# Substitutions in a nanobody directed at a nucleotidyltransferase domain

The target is a nucleotidyltransferase domain-containing protein from a Nitrospirota bacterium, and the binder is a nanobody (VHH).

Target sequence: MMIEVFSLATIRERFGTGTPRRQFLYERLHAVVTRLYETGKVRHIYLFGSFSTEAPMPNDVDLFVVMAADFRTTGLPDELLAVFIHDTCRIRYNADVFWVTESIGAEHIADALTVFSRDRQFRTQPIVEVIP

Starting nanobody: QVQLVESGGGLVQSGDSLRLSCTASGRTRFVLPMGWYRQAPGKRRELVADIFYSGKINYADSVKGRFTISRDNTKDTVYLQMNSLKPEDTAVYYCNAWDLRRQPDYWGKGTQVTVSS

Here is the predicted structure of the unmutated complex.
């Protein structure tokens, strides 16, 4: 599967306009991506789910994040740590962040992308990679 | 948040077959690899077989050609068909599942497989 790479600016243009809901979710996405990059340990950020489709009222932002093999949440400032705690990230950013480190191996990462490429009815849905 | 329920263990004779199953329930949408580990008394727990969501399979060398793992993603169920059982296969067999939302892994309670000579 080919995964297109979009800058945040391209994501705003394609997915983050048109309705107040999408504008709101884009601002949430932007905040989460900024926090992730502040760690200095991001390898890949993948956007999937209804926000990256033509759905008229997406519920939230769905991200799959691959961090460096040596990444640890221990010792992170609370503001950065919040992104990596599922419930806190949902409350603060309206975002579902699923994350792993590279240490799980390329086969596990590819399998996760296969899971995220399907909706609840097992139909194919788009994934894009996000860069700043 | 994920529960694993195993079935199919028992006492059999050398050369017999058994089929194990393990069903994941709860928040299962992001359960990726599922598989089986086993532990004999006094030994370390070892991988028997695992199967990825994509269908990719790994087997321990000691069971290749005798055991077959399969998976039904619509039911979150993994199966282990164990043929040509040997006394060396005697162990508690544990279902394992990995869930992207929550780390570490989930484990079942285990099911005893005993193979008499």
């Amino acid at each position: 599967m080919m995964i297109e790479v979009f800058s945040l600016a391209t994501i705003r243009e394609r997915f983050g306009t048109g309705t107040p809901r999408r504008q709101f979710l884009y601002e949430r996405l932007h905040a989460v991506v900024t926090r992730l990059y502040e760690t200095g340990k991001v390898r890949h950020i993948y956007l999937f789910g209804s926000f990256s489709t033509e759905a008229p009222m997406p519920n939230d932002v769905d991200l799959f994040v691959v961090m460096a093999a040596d990444f640890r949440t221990t010792g992170l400032p609370d503001e950065l740590l919040a992104v990596f705690i599922h419930d806190t990230c949902r409350i603060r950013y309206n975002a579902d962040v699923f994350w792993v480190t590279e240490s799980i191996g390329a086969e596990h990462i590819a399998d996760a992308l296969t899971v995220f490429s399907r909706d609840r009815q097992f139909r194919t849905q788009p994934i894009v990679e996000v860069i700043p | 948040q994920v529960q694993l329920v195993e079935s199919g263990g028992g006492l059999v004779q050398s050369g017999d077959s058994l089929r194990l199953s393990c069903t994941a329930s709860g928040r299962t949408r992001f359960v990726l690899p599922m598989g089986w580990y086993r532990q004999a008394p006094g030994k370390r727990r070892e991988l028997v077989a695992d199967i990825f969501y994509s269908g990719k399979i790994n087997y321990a060398d000691s069971v290749k050609g005798r055991f077959t793992i399969s998976r039904d993603n619509t039911k979150d169920t993994v199966y282990l068909q164990m043929n040509s059982l040997k006394p060396e296969d005697t162990a508690v067999y544990y279902c394992n599942a990995w869930d992207l939302r929550r780390q570490p892994d989930y484990w079942g309670k285990g099911t005893q497989v005993t193979v008499s000579s």

## The site

The site combines a helical stretch of the target, running from I104 to F116, with a strand bearing F98. It mixes acidic side chains, E107 and D111, with H108 and the nonpolar A112, V115 and F116. In the starting complex, the nanobody's CDR2 meets the acidic residues, while CDR1 and CDR3 cover much of the nonpolar surface.

Residues are numbered sequentially along each chain, not by an antibody scheme. All structures and binding effects described here are computed and would have to be confirmed by experiment. Each step is compared with the reference, the best design up to that point.

## Step 1: L100G

Binder L100, in CDR3, rests against target A112 and F116. With glycine in its place, predicted binding is weaker, and leucine stays. The variant cannot be placed reliably on the target, so its contacts are unknown. Loss of the leucine's hydrophobic surface is a plausible cause.

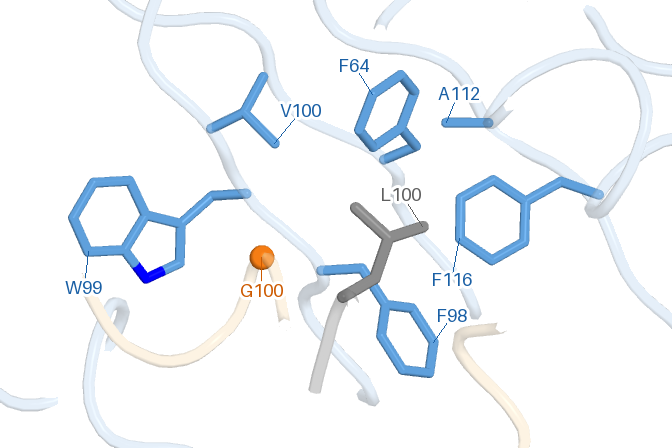
L100G beside target F98, V100, A112 and F116, with the old residue in gray, the new in orange and the target's residues in blue. In every panel, a dashed line is a polar contact in that particular model; the text follows the consensus of the predictions, so the two can differ.

## Step 2: P104G

Binder P104, also in CDR3, has no persistent contact with the target. Glycine makes predicted binding much stronger, and this variant becomes the reference. G104 has no persistent contact either, but binder L32 now reaches target D111, and binder Q103 reaches target V100. The effect is probably indirect: removing the proline ring may let the loop adopt a better-fitting backbone conformation.

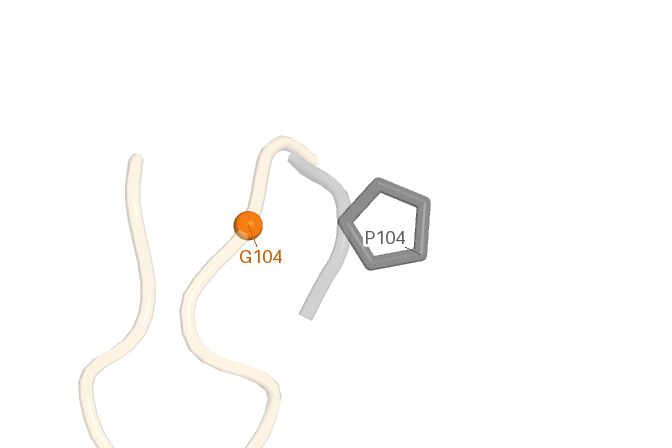
P104G, with the old binder laid onto the new pose and no target residue near enough to be drawn.

## Step 3: S54D/K56L/Q103K

In CDR2, binder S54 hydrogen-bonds to target D111 through both backbone and side chain and touches T114, while binder K56 forms a salt bridge with target E107. In CDR3, Q103 hydrogen-bonds to the backbone of target W99 and lies against V100.

Together the substitutions give much weaker predicted binding and are dropped. No reliable bound structure emerges. Placing aspartate near target D111 and removing the countercharge to E107 could both be costly, but the three effects cannot be separated.

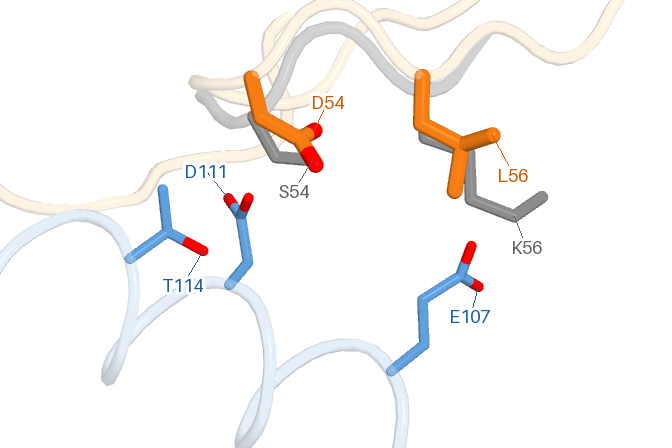
S54D and K56L near target E107, D111 and T114, with the variant laid onto the earlier design's pose.

## Step 4: L32K

Binder L32, in CDR1, sits against target D111, A112 and V115. Predicted binding is weaker with lysine, so the reference stands. K32 contacts target H108 instead and forms no salt bridge with D111. Elsewhere, binder Y53 and Q103 gain contacts, while binder L100 leaves target V100. A charged side chain probably fits poorly where leucine supplies nonpolar packing, even with an acid nearby.

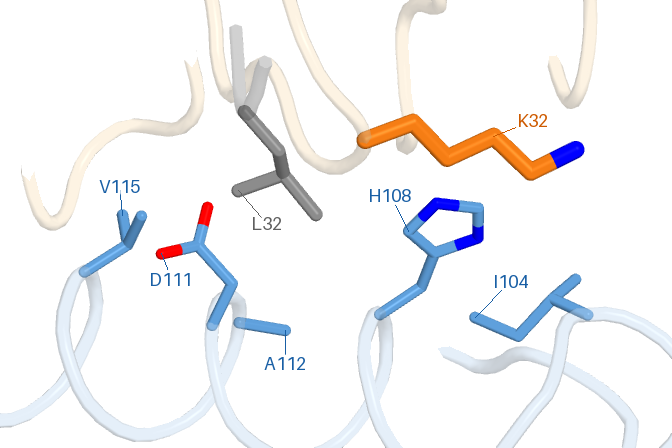
L32K with target I104, H108, D111, A112 and V115.

## Step 5: F30I

Binder F30, in CDR1, lies on a hydrophobic patch formed by target F98, V115 and F116. Isoleucine strengthens predicted binding and is carried forward.

I30 still contacts target F98 and F116. Binder L32 trades target V115 for H108, binder L100 gains target F98, and binder S54 loses target T114. Binder R29 is also no longer close to the similarly charged target R120. The smaller side chain may allow the loops to settle more favorably, with less repulsion.

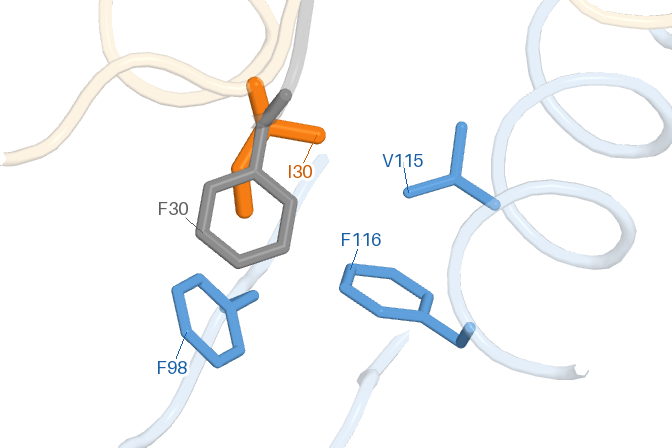
F30I against target F98, V115 and F116.

## Step 6: L32H

In the current reference, binder L32 touches target H108, D111 and A112. Histidine makes predicted binding much weaker and is not kept. H32 only grazes target D111, and binder R29 again approaches target R120. A new salt bridge between binder R101 and target D96 does not compensate. The flat, polar ring seems unable to reproduce leucine's fit against the helix.

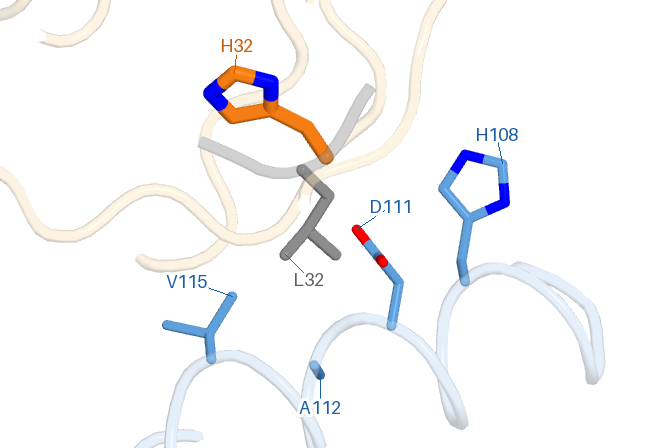
L32H beside target H108, D111, A112 and V115.

## Step 7: F52Y

The ring of binder F52, in CDR2, lies across target E107, H108 and D111. With tyrosine, predicted binding is essentially unchanged, and the reference keeps phenylalanine. Y52 preserves the packing and adds a hydrogen bond to target E107, while binder S54 regains target T114. The new bond may bring little because its partners must give up bonds to water to form it.

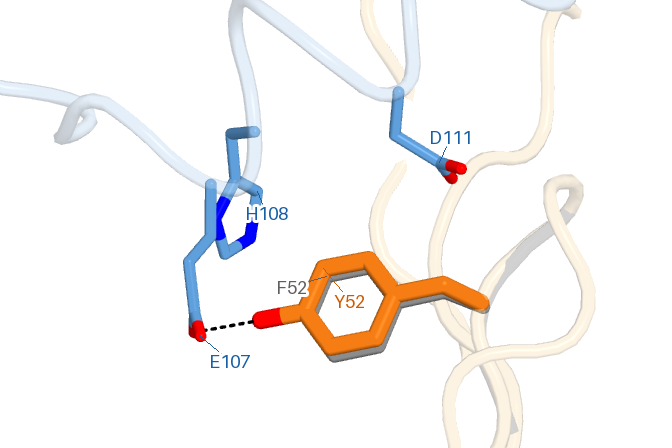
F52Y with target E107, H108 and D111.

## Step 8: L32F

Phenylalanine replaces binder L32, which contacts target H108, D111 and A112. The result is much weaker predicted binding, and leucine remains. F32 lies against target I104 and H108, away from D111 and A112, and binder L100 and Q103 both lose target V100. Hydrophobicity alone appears insufficient: the larger ring probably disturbs the seating of CDR3 as well as its own surroundings.

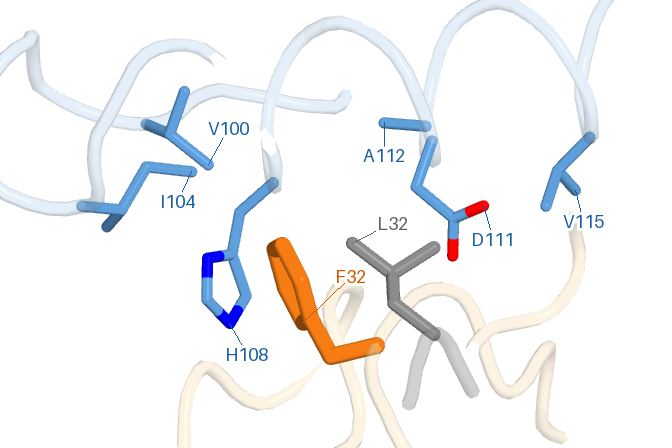
L32F among target V100, I104, H108, D111, A112 and V115.

## Step 9: K56H

Binder K56 lies along target E107 and pairs with its charge. Predicted binding weakens with histidine, so lysine is retained. H56 hydrogen-bonds to target E107, and binder S54 touches target T114, but the salt bridge is gone. Histidine is shorter and mostly uncharged at neutral pH, which likely makes it a poorer partner for the carboxylate.

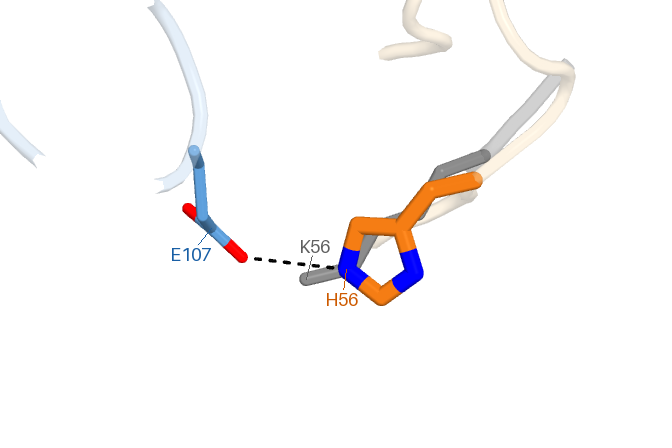
K56H next to target E107.

## Step 10: L32I

Binder L32, in contact with target H108, D111 and A112, is exchanged for its isomer. Predicted binding is weaker, and the reference is unchanged. I32 keeps target D111 and A112 but misses H108. New contacts elsewhere, binder I30 with target V115 and a salt bridge from binder R101 to target D96, do not make up the difference. Branching closer to the backbone probably gives a poorer match to the helix.

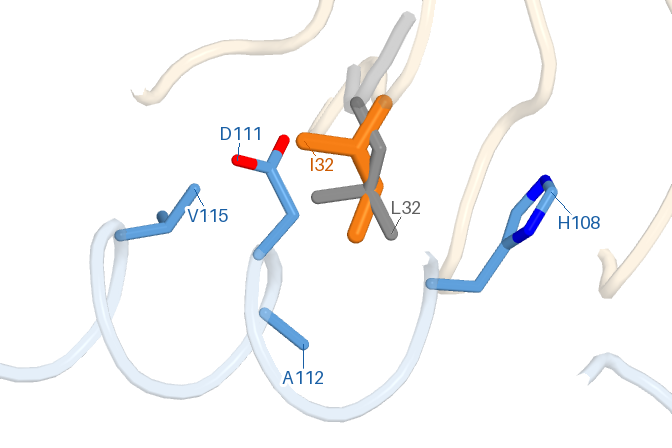
L32I against target H108, D111, A112 and V115.

## Step 11: F52N

Binder F52 covers target E107, H108 and D111. Asparagine leaves predicted binding much weaker and is discarded. N52 touches only target D111, and the losses extend to CDR1: binder I30 parts from target F116, and binder L32 from target H108 and D111. A broad ring at position 52 likely helps seat both loops, a role that a small amide fills poorly.

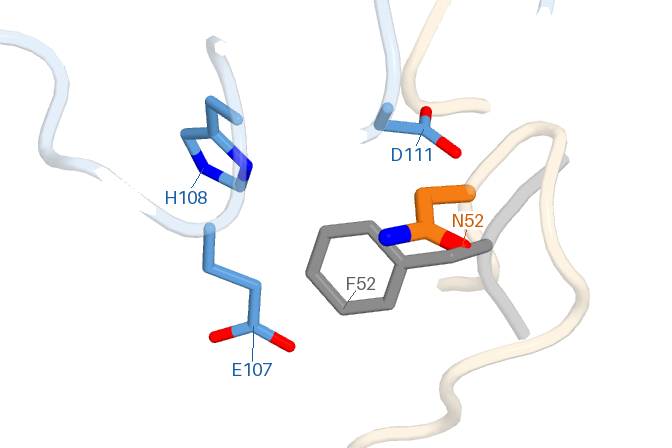
F52N beside target E107, H108 and D111.

## Step 12: S54Y

Binder S54 uses its backbone and its hydroxyl to hydrogen-bond with target D111. Tyrosine gives weaker predicted binding and is not adopted. Y54 keeps the backbone bond and spreads over target A110, D111 and T114, but the side-chain bond disappears and binder L32 loses target H108. The ring's bulk may shift the binder enough to outweigh the added packing.

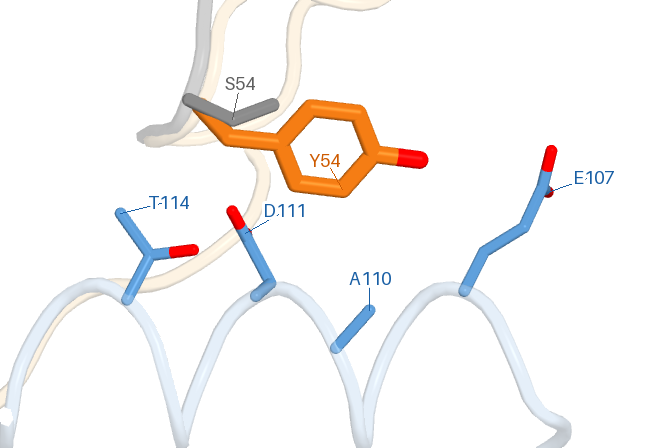
S54Y with target E107, A110, D111 and T114.

## Step 13: I30L/L32T/P33L

These substitutions all fall in CDR1, where binder I30 contacts target F98 and F116, binder L32 contacts target H108, D111 and A112, and binder P33 contacts target H108. Predicted binding is weaker, and none is carried forward.

L30 and L33 keep their predecessors' partners, whereas T32 only brushes target H108, D111 and V115. In CDR3, binder L100 trades target F98 for A112, and binder R101 loses its hydrogen bond and packing with target H86. Looser packing at position 32 may contribute, although no single substitution can be blamed.

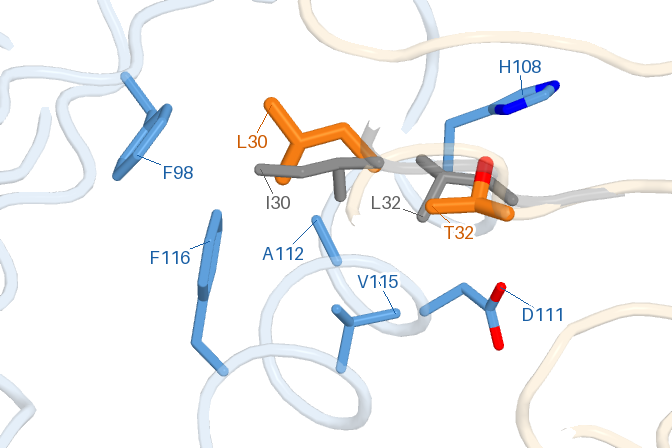
L32T and I30L with target F98, H108, D111, A112, V115 and F116.

## Step 14: V31I/F52Y/S54A

Binder V31 has no lasting target contact, binder F52 spans target E107, H108 and D111, and binder S54 hydrogen-bonds to target D111. The combination yields stronger predicted binding and becomes the reference.

I31 likewise makes no lasting contact. Y52 keeps the ring's packing, here without a hydrogen bond to target E107. A54 retains the backbone bond to target D111 and touches T114, so the serine hydroxyl appears dispensable in this setting. Since F52Y alone is about neutral, the gain may come from V31I, S54A or an interplay among the substitutions.

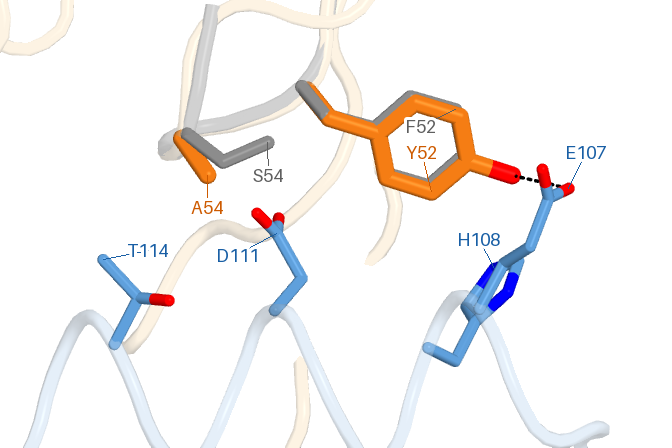
F52Y and S54A beside target E107, H108, D111 and T114.

## Step 15: I30L

Binder I30 rests on target F98 and F116. Leucine, now introduced alone, weakens predicted binding, and isoleucine stays. L30 touches the same residues, so the contacts do not explain the difference. Isoleucine's shape may simply suit the aromatic patch or the loop better.

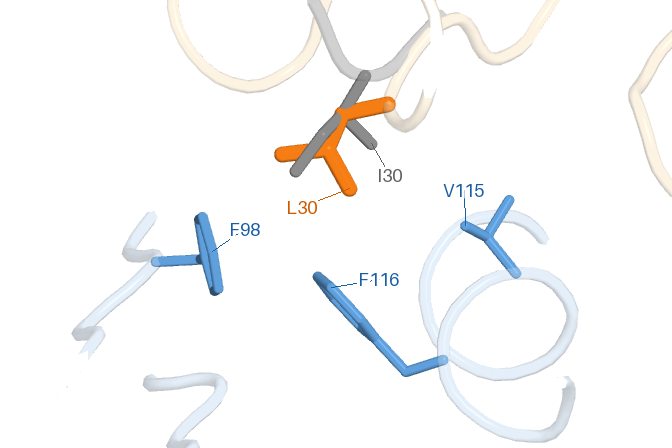
I30L against target F98, V115 and F116.

## Step 16: L32G

Glycine removes the side chain with which binder L32 meets target H108, D111 and A112. Predicted binding is weaker, and the reference holds. The G32 backbone hydrogen-bonds to target D111, and binder R29, I31 and W98 find new contacts. However, binder I30 loses target F98 and F116, and binder Y52 loses target H108. Leucine probably helps position these other side chains in addition to making contacts of its own.

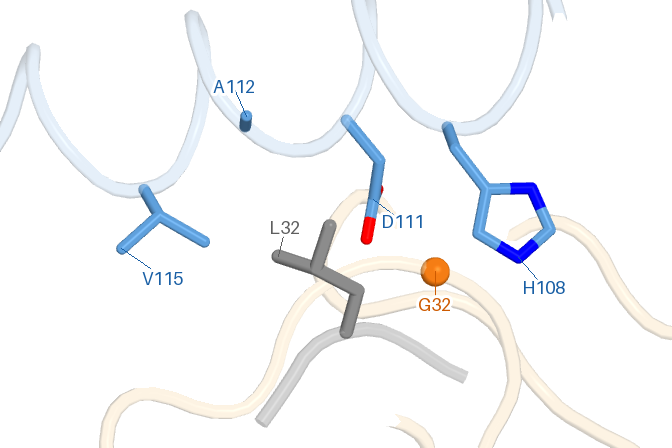
L32G with target H108, D111, A112 and V115.

## The resulting design

The best design is the reference from step 14, carrying F30I/V31I/F52Y/S54A/P104G. Its predicted binding is much stronger than that of the starting nanobody, and its interface is modelled with confidence.

Final nanobody: QVQLVESGGGLVQSGDSLRLSCTASGRTRIILPMGWYRQAPGKRRELVADIYYAGKINYADSVKGRFTISRDNTKDTVYLQMNSLKPEDTAVYYCNAWDLRRQGDYWGKGTQVTVSS

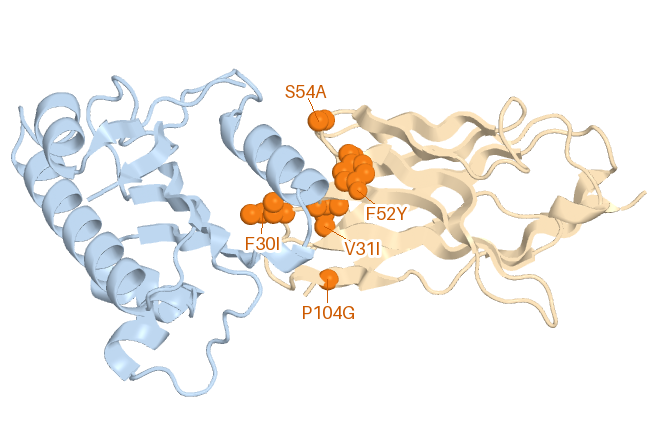
The whole final complex, with the target in pale blue, the binder in pale orange and the side chains that differ from the start as orange spheres.

## What this target asks of a binder

Along the target helix, the predictions favor a close match of shape. Binder position 32, facing target H108, D111 and A112, does best with leucine. Lysine, isoleucine and glycine all weaken predicted binding, and the rings of histidine and phenylalanine weaken it greatly. Binder position 52, by contrast, favors an aromatic ring, either phenylalanine or tyrosine, over a small amide.

At the acidic residues, the predictions favor lysine at binder position 56 to pair with target E107, and a small residue at binder position 54, alanine or serine, whose backbone bonds to target D111. Bulk at position 54 is disfavored. A negative charge there is also suspect, though it is tested only in combination.

Over target F98 and F116, the predictions favor aliphatic side chains: isoleucine over phenylalanine or leucine at binder position 30, and leucine over glycine at binder position 100. Binder R101 and Q103 extend the modelled interface with hydrogen bonds to target H86 and the strand backbone, respectively. Glycine is strongly preferred to proline at binder position 104, which suggests that CDR3 needs backbone freedom to bring its contacting residues onto the target.